The target is a bacterial RNA polymerase sigma-70 region 4 domain-containing protein: MAKRVTYSDKANGETDKRIMRLLGHNDMDERTAMLRRVMLKVINNELTPRQKEIIMLYYFQDMTLTDIGDRLGISPQAASAAMSRAKLRLFRILQYYV

The starting design is an 83-residue helical minibinder: SPEIARLYAKVKAVLKSVVKDETATTANIREAKDLMGQIKGLVTPEQEEDFKDRAPFAVLMLSMFAGDEDVELLEEMAKENFQ

Predicted starting complex, target first:
């Protein structure tokens, strides 16, 4: 699909990062601690090394796709595509927790 | 409960549509919110603990493909259903 949009066409870094921070804000809350533990377990055990790298930089180091691209030596567009694939893998595994 | 199981299946169907389209529309999010509200209204105490364990994953998954226009709706879901 060809779109004339900025790197923020989905605003991916803000919406899901905000929700994940809200869901995991209080480590003393047993429910939010469990979500974070499951997320880290899935990331460590179910994603490829590349997917893990991208997801960790994005969610846990709060990097933009531009920053990730710069760090990995790829374009922001390539970083966006890699991030989308990583999210799809994560999503398909997380569905078993619903 | 067959009714609760049916409602969870509907939530999962919304999530499957979201991943297929790689997009969570406002309508998808509102449908999931409504279904989760129906589950919450039907659960026993034991089932409520299960709901609170499962609901955050649904909200996070919706957020992965949602637009910025729905961030407040998703935050509302997170606060209402399992906090």
């Amino acid at each position: 699909m060809a779109k004339r949009v900025t790197y923020s066409d989905k605003a991916n870094g803000e919406t899901d990062k905000r929700i994940m921070r809200l869901l995991g804000h209080n480590d003393m809350d047993e429910r939010t601690a469990m979500l974070r533990r499951v997320m880290l377990k899935v990331i460590n055990n179910e994603l490829t090394p590349r997917q893990k790298e991208i997801i960790m930089l994005y969610y846990f180091q709060d990097m933009t796709l531009t920053d990730i691209g710069d760090r990995l030596g790829i374009s922001p567009q390539a970083a966006s595509a890699a991030m989308s694939r990583a999210k799809l893998r994560l999503f398909r595994i997380l569905q078993y927790y619903v | 409960s067959p009714e609760i199981a049916r409602l969870y299946a509907k939530v999962k169907a919304v999530l499957k549509s979201v991943v297929k389209d790689e997009t969570a529309t406002t309508a998808n999010i509102r449908e999931a919110k409504d279904l989760m509200g129906q589950i919450k209204g039907l659960v026993t105490p034991e089932q409520e603990e299960d709901f609170k364990d499962r609901a955050p994953f649904a909200v996070l998954m919706l957020s992965m493909f949602a637009g910025d226009e729905d961030v407040e709706l998703l935050e509302e879901m997170a606060k209402e259903n399992f906090q």

The site is largely helical and hydrophobic. Binder helix 3 lies across target L35, V38, M39, F91 and L94, with one end beside R31. Helix 1 meets target F91 and the C-terminal V98, while helix 4 covers R18, I19, L22 and L23. All structures and binding outcomes here are computed predictions, not measurements. Each variant is made from the current lead, initially the starting design, and compared with it.

M61H replaces a helix 3 methionine that rests against target F91, L94 and Q95. The variant is predicted to bind far worse. Histidine keeps these neighbors and hydrogen-bonds to the backbone of F91 and Q95, but binder L15 and V19 lose contact with F91. The new bonds probably cannot compensate for placing a rigid, polar ring in a hydrophobic cluster.

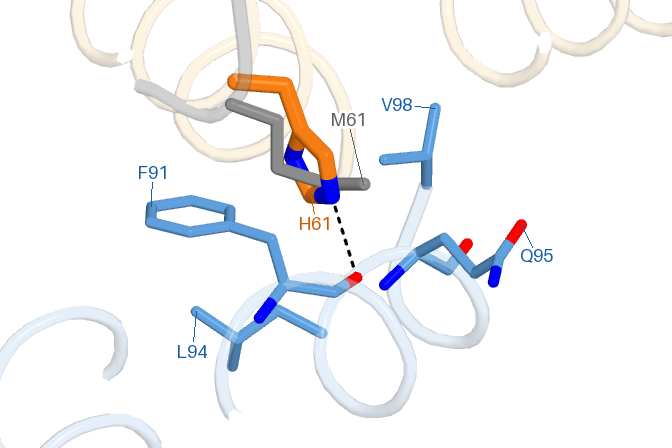
M61H is shown with target F91, L94, Q95 and V98, with the old side chain gray, the new one orange and target residues blue. Throughout, dashed lines are the polar contacts of just the one model drawn; the text goes by what most predictions agree on, which may be fewer bonds.

K12Y changes a helix 1 lysine that touches target V98 and hydrogen-bonds to its backbone. Predicted affinity is lower. Tyrosine preserves both interactions, so the contacts do not explain the loss.

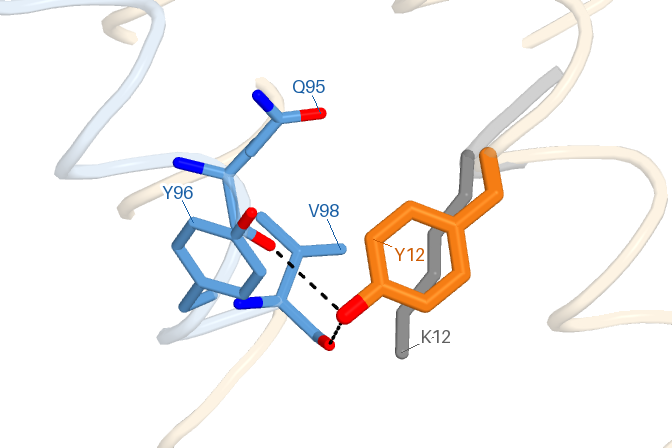
K12Y appears beside target Q95, Y96 and V98.

A66E alters a binder loop alanine that only grazes target T15. The result is a large predicted loss. The variant cannot be placed reliably on the target, which leaves its contacts unknown. The loop may have little tolerance for added bulk or charge here.

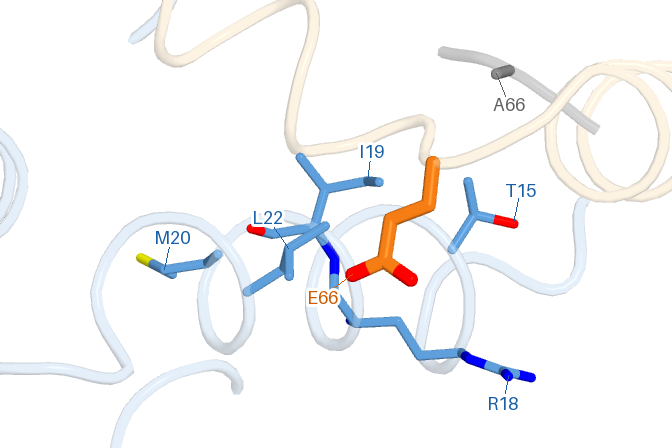
The A66E variant is laid onto the earlier design's pose, near target T15, R18, I19, M20 and L22.

In helix 4, L74K replaces a leucine lying against target I19. This variant scores far below the current lead. The binder shifts, leaving the lysine in marginal contact with target Y58, and the hydrogen bond from binder D68 to target T15 disappears. The nonpolar pairing with I19 likely helps hold helix 4 in position.

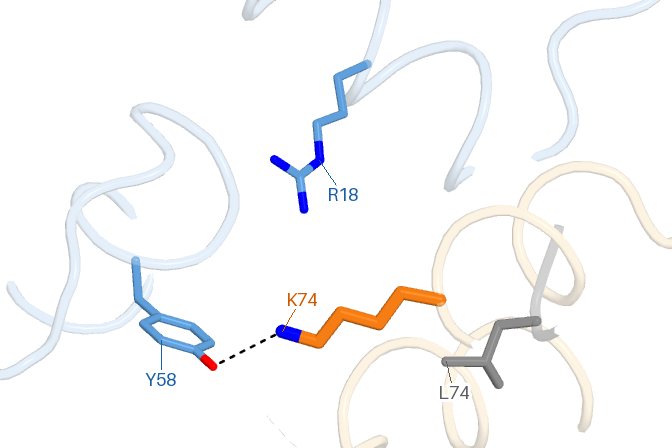
L74K is shown near target R18 and Y58, with the old binder laid onto the new pose.

F57K substitutes lysine for a helix 3 phenylalanine surrounded by target L35, V38, L94 and Y97. It is a much poorer predicted binder. No dependable bound arrangement emerges, but a charged amine is plausibly a bad match for this nonpolar pocket, since burying it means stripping away its water.

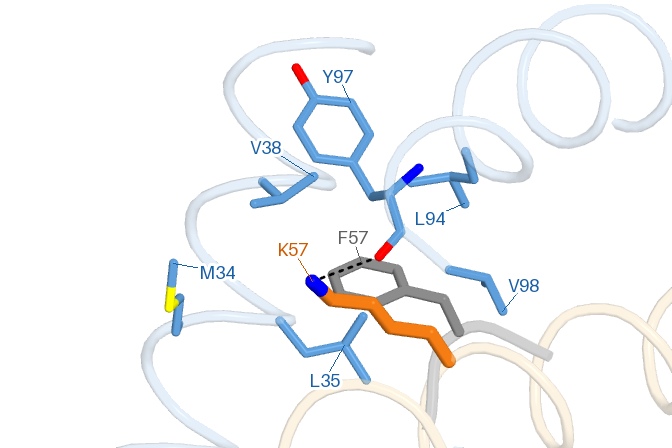
F57K is drawn among target M34, L35, V38, L94, Y97 and V98.

F57G removes the same ring from among target L35, V38, L94 and Y97, leaving no side chain. Predicted affinity is much lower. Glycine only brushes L35 and V98, and binder K12 and A58 no longer rest against V98. Since no charge is introduced, the two variants together suggest that filling the pocket matters, although glycine may also weaken the helix.

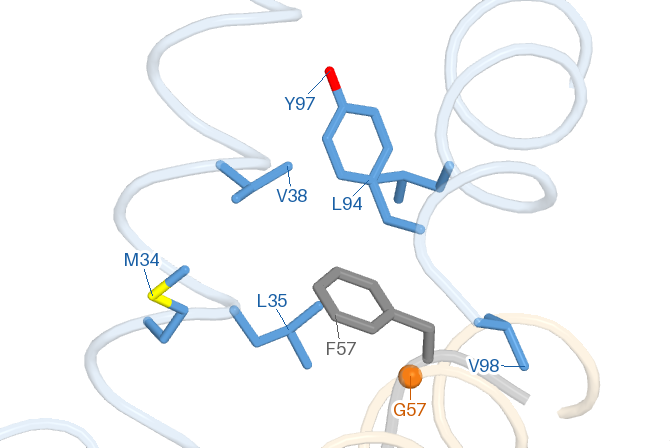
F57G is shown with target M34, L35, V38, L94, Y97 and V98.

L15W enlarges a helix 1 leucine that contacts target F91 and V98. The mutation brings a large predicted loss. Tryptophan retains both contacts and reaches Q95, but binder K12 loses its hold on V98, including the hydrogen bond. The bulky ring may crowd the target's C-terminus away from its other partner on helix 1.

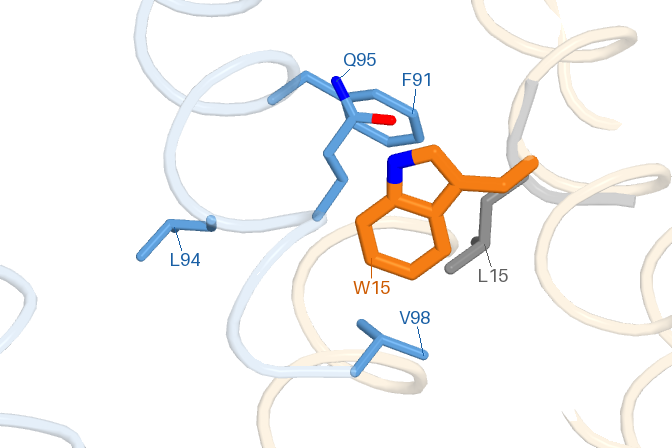
L15W appears with target F91, L94, Q95 and V98.

M64K exchanges a helix 3 methionine that sits against target L90 and F91. The variant is predicted to bind far worse. Lysine touches K87 and F91 but not L90, and binder L15 and V19 separate from F91. Although the two side chains have similar reach, the charged tip probably suits neither this hydrophobic patch nor the positive K87 beside it.

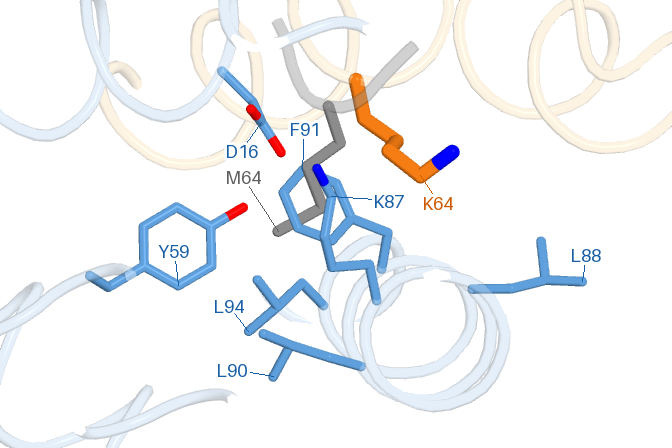
M64K is drawn with nearby target residues, including K87, L88, L90, F91 and L94.

D53M replaces a helix 3 aspartate that forms a salt bridge with target R31 and touches M34. The result is a large predicted gain, and this variant becomes the current lead. Methionine lies against both R31 and M34, while the salt bridges to R31 from binder positions 53 and 49 are lost. Nonpolar contact with M34 and the hydrocarbon stem of R31 appears to be worth more than these ion pairs, which must compete with water.

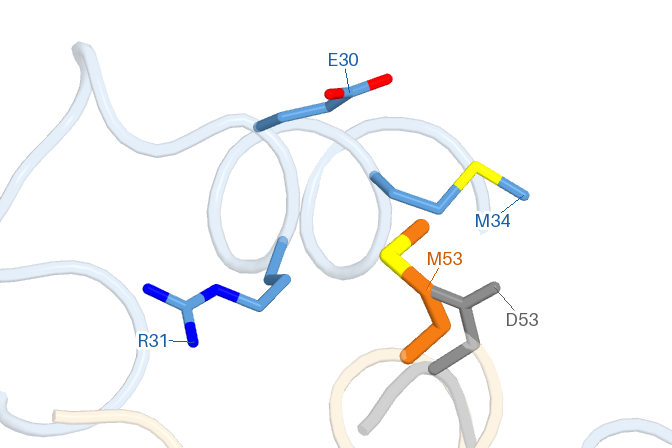
D53M is shown beside target E30, R31 and M34.

With D53M carried forward, R54M changes the adjacent arginine, which in the current lead touches target V98 and hydrogen-bonds to its backbone. This variant scores far below the current lead. Methionine still contacts V98 but cannot donate the hydrogen bond, and binder A58 loses V98. Because the target chain ends here, arginine may also complement the terminal negative charge.

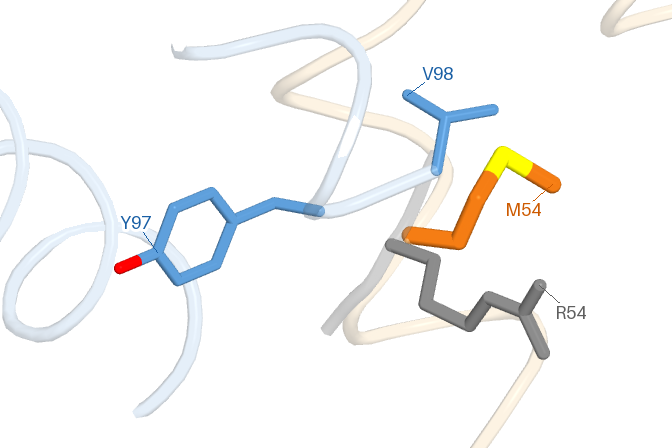
R54M appears next to target Y97 and V98.

V71D puts an acid in place of a helix 4 valine that contacts target T15 and R18. It is a poorer predicted binder. Aspartate forms salt bridges with target K10 and R18, but the binder shifts, separating its M53 from target R31 and its L60 from target M20. The new charge pairs seem to come at the expense of packing along helix 3.

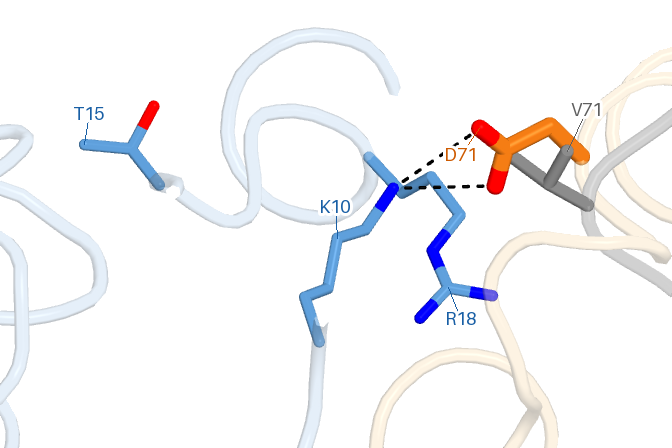
V71D is drawn with target K10, T15 and R18.

K12V shortens the helix 1 lysine that contacts target V98 and bonds to its backbone. Predicted affinity is essentially unchanged, and the mutation is not kept. Valine touches V98 without the hydrogen bond. Neither that bond nor the positive charge seems essential, so the earlier loss with tyrosine may reflect its bulk.

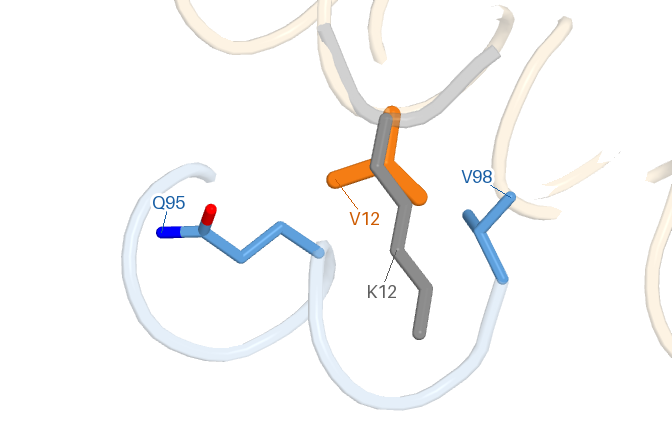
K12V is shown near target Q95 and V98.

V19K replaces a helix 1 valine that leans on target F91. The variant scores about level with the current lead, which stays in place. Lysine maintains the F91 contact, probably through its hydrocarbon chain while the amine remains in water.

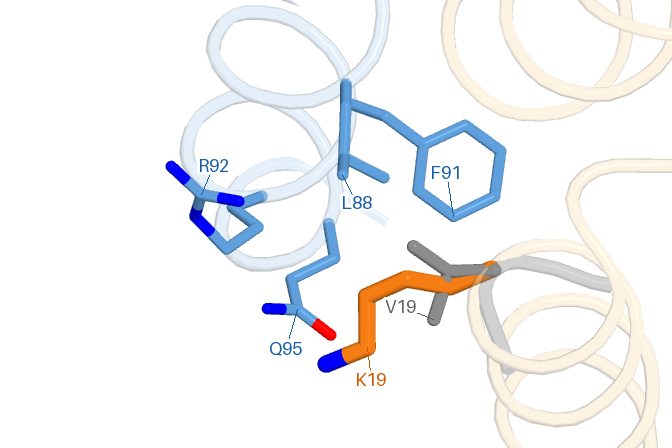
V19K appears with target L88, F91, R92 and Q95.

V19E gives the opposite charge to that same valine position beside target F91. The variant is predicted to bind better and becomes the current lead, now D53M + V19E. Glutamate keeps the F91 contact, lies against target R92 in a salt bridge, and hydrogen-bonds to Q95. Valine, lysine and glutamate all touch F91, so the added polar interactions are the likely source of the gain. Unlike those of V71D, they cost no contacts elsewhere.

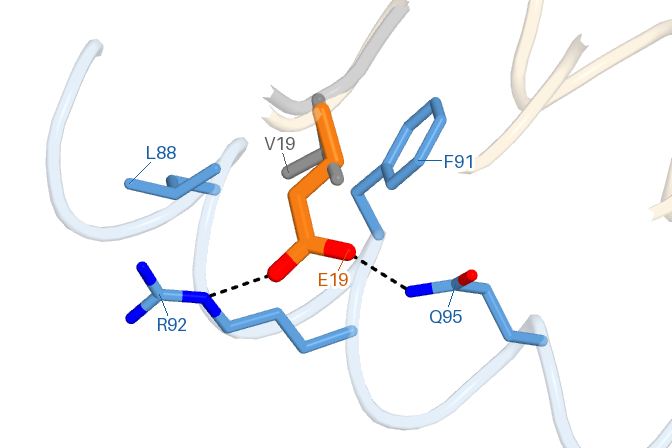
V19E is drawn alongside target L88, F91, R92 and Q95.

S63M lengthens a helix 3 serine that sits against target D16 and I19. The outcome is a predicted loss. Methionine reaches R18, I19 and L22, and binder L60 and M64 also gain contact with I19. However, binder M53 loses target R31, L60 loses M20, and D68 loses its hydrogen bond to T15. A small residue here probably lets the surrounding interface seat more favorably.

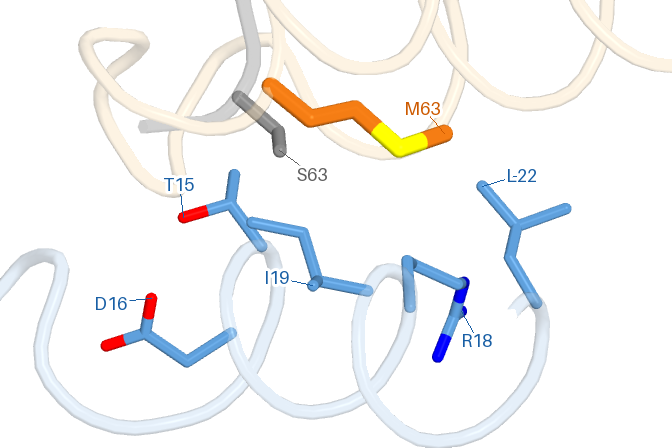
S63M is shown among target T15, D16, R18, I19 and L22.

G67L adds a side chain to a binder loop glycine in faint contact with target T15. Predicted affinity is lower. Leucine only skims K10 and T15, and the contacts offer no clear explanation. The loop may rely on backbone angles that glycine adopts more easily.

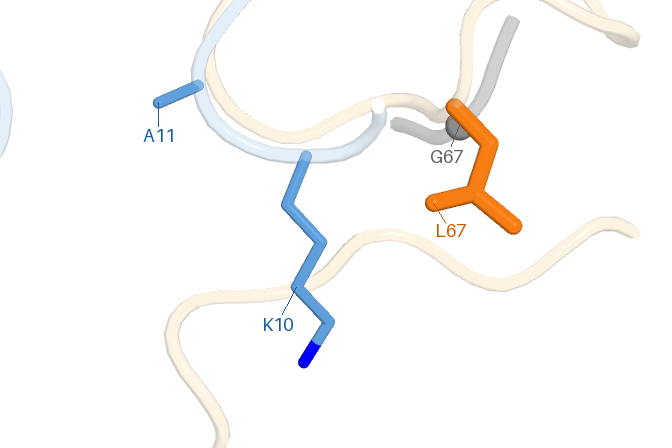
G67L appears near target K10 and A11.

V71A trims the helix 4 valine that meets target T15 and R18. The variant is predicted to bind about as well as the current lead and is not carried forward. Alanine keeps only T15, and binder D68 loses its hydrogen bond to that residue, while binder F82 gains target L22. Valine's size thus seems dispensable, which points to charge as the likelier cause of the V71D loss.

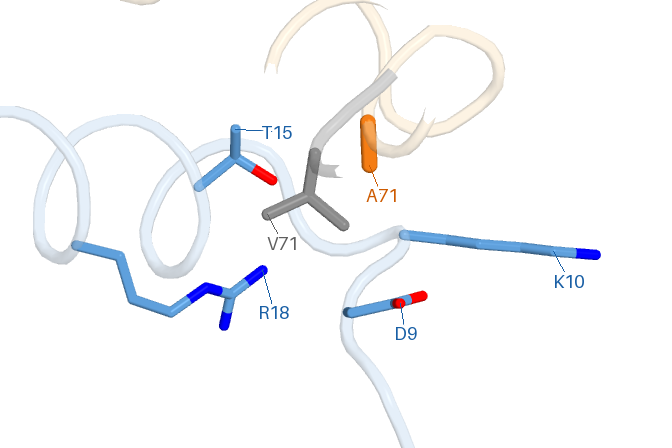
V71A is drawn with target D9, K10, T15 and R18.

K79Y changes a helix 4 lysine that touches target L22. There is no appreciable predicted change, and the current lead is retained. Tyrosine makes no consistent contact with the target. The lysine's contribution is probably minor, perhaps because binder E75 and A78 also cover L22.

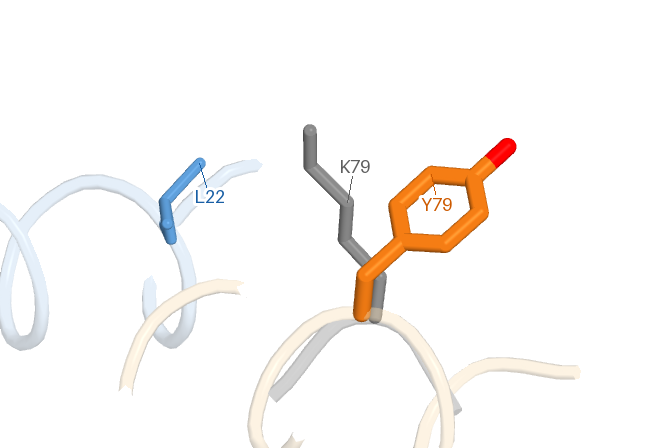
K79Y is shown with target L22.

M61G removes the helix 3 side chain that contacts target F91, L94 and Q95. The variant scores below the current lead. Glycine hardly reaches F91, and although binder L15 gains a contact with Q95, the missing methionine likely leaves a gap. Together with M61H, this suggests that the position needs both volume and a pliable, nonpolar character.

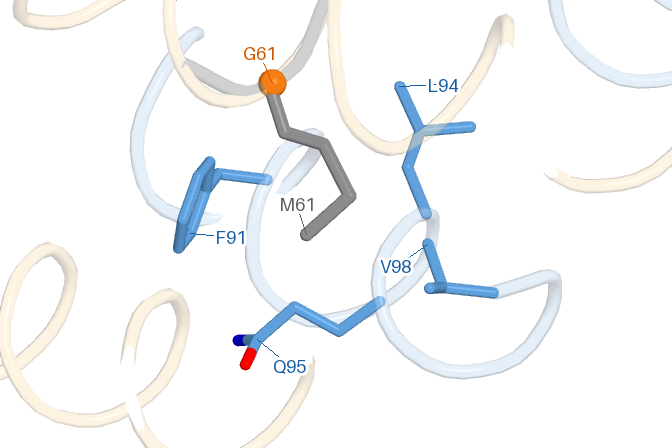
M61G appears beside target F91, L94, Q95 and V98.

The best design overall is D53M + V19E, a far better predicted binder than the starting design, with a confidently modeled interface: SPEIARLYAKVKAVLKSVEKDETATTANIREAKDLMGQIKGLVTPEQEEDFKMRAPFAVLMLSMFAGDEDVELLEEMAKENFQ

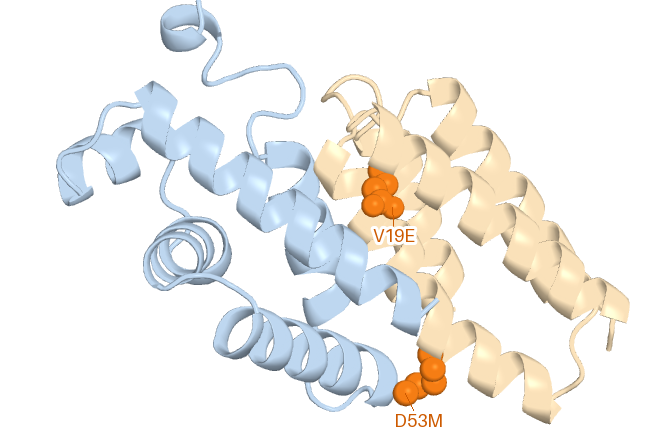
The whole final complex is shown with the target pale blue, the binder pale orange and the side chains changed by D53M + V19E as orange spheres.

Against this target, the predictions favor a hydrophobic face on binder helix 3. Its center is an aromatic F57 in the pocket formed by target L35, V38, L94 and Y97, with flexible, nonpolar M61 and M64 around target F91. Leucines at binder positions 15 and 74 support it from the flanking helices. At the edges, the preferred chemistry depends on the partner: methionine at 53 against target R31 and M34, arginine at 54 for the backbone of V98, and glutamate at 19 for R92 and Q95.

The predictions also favor keeping the small residues at binder positions 63, 66 and 67, whereas valine at 12, alanine at 71 and tyrosine at 79 are each tolerated. They disfavor polar or charged side chains in the hydrophobic center, glycine at 57 or 61, bulky aromatics at 12 or 15, and aspartate at 71. An added hydrogen bond or salt bridge appears most useful when it leaves the existing packing intact.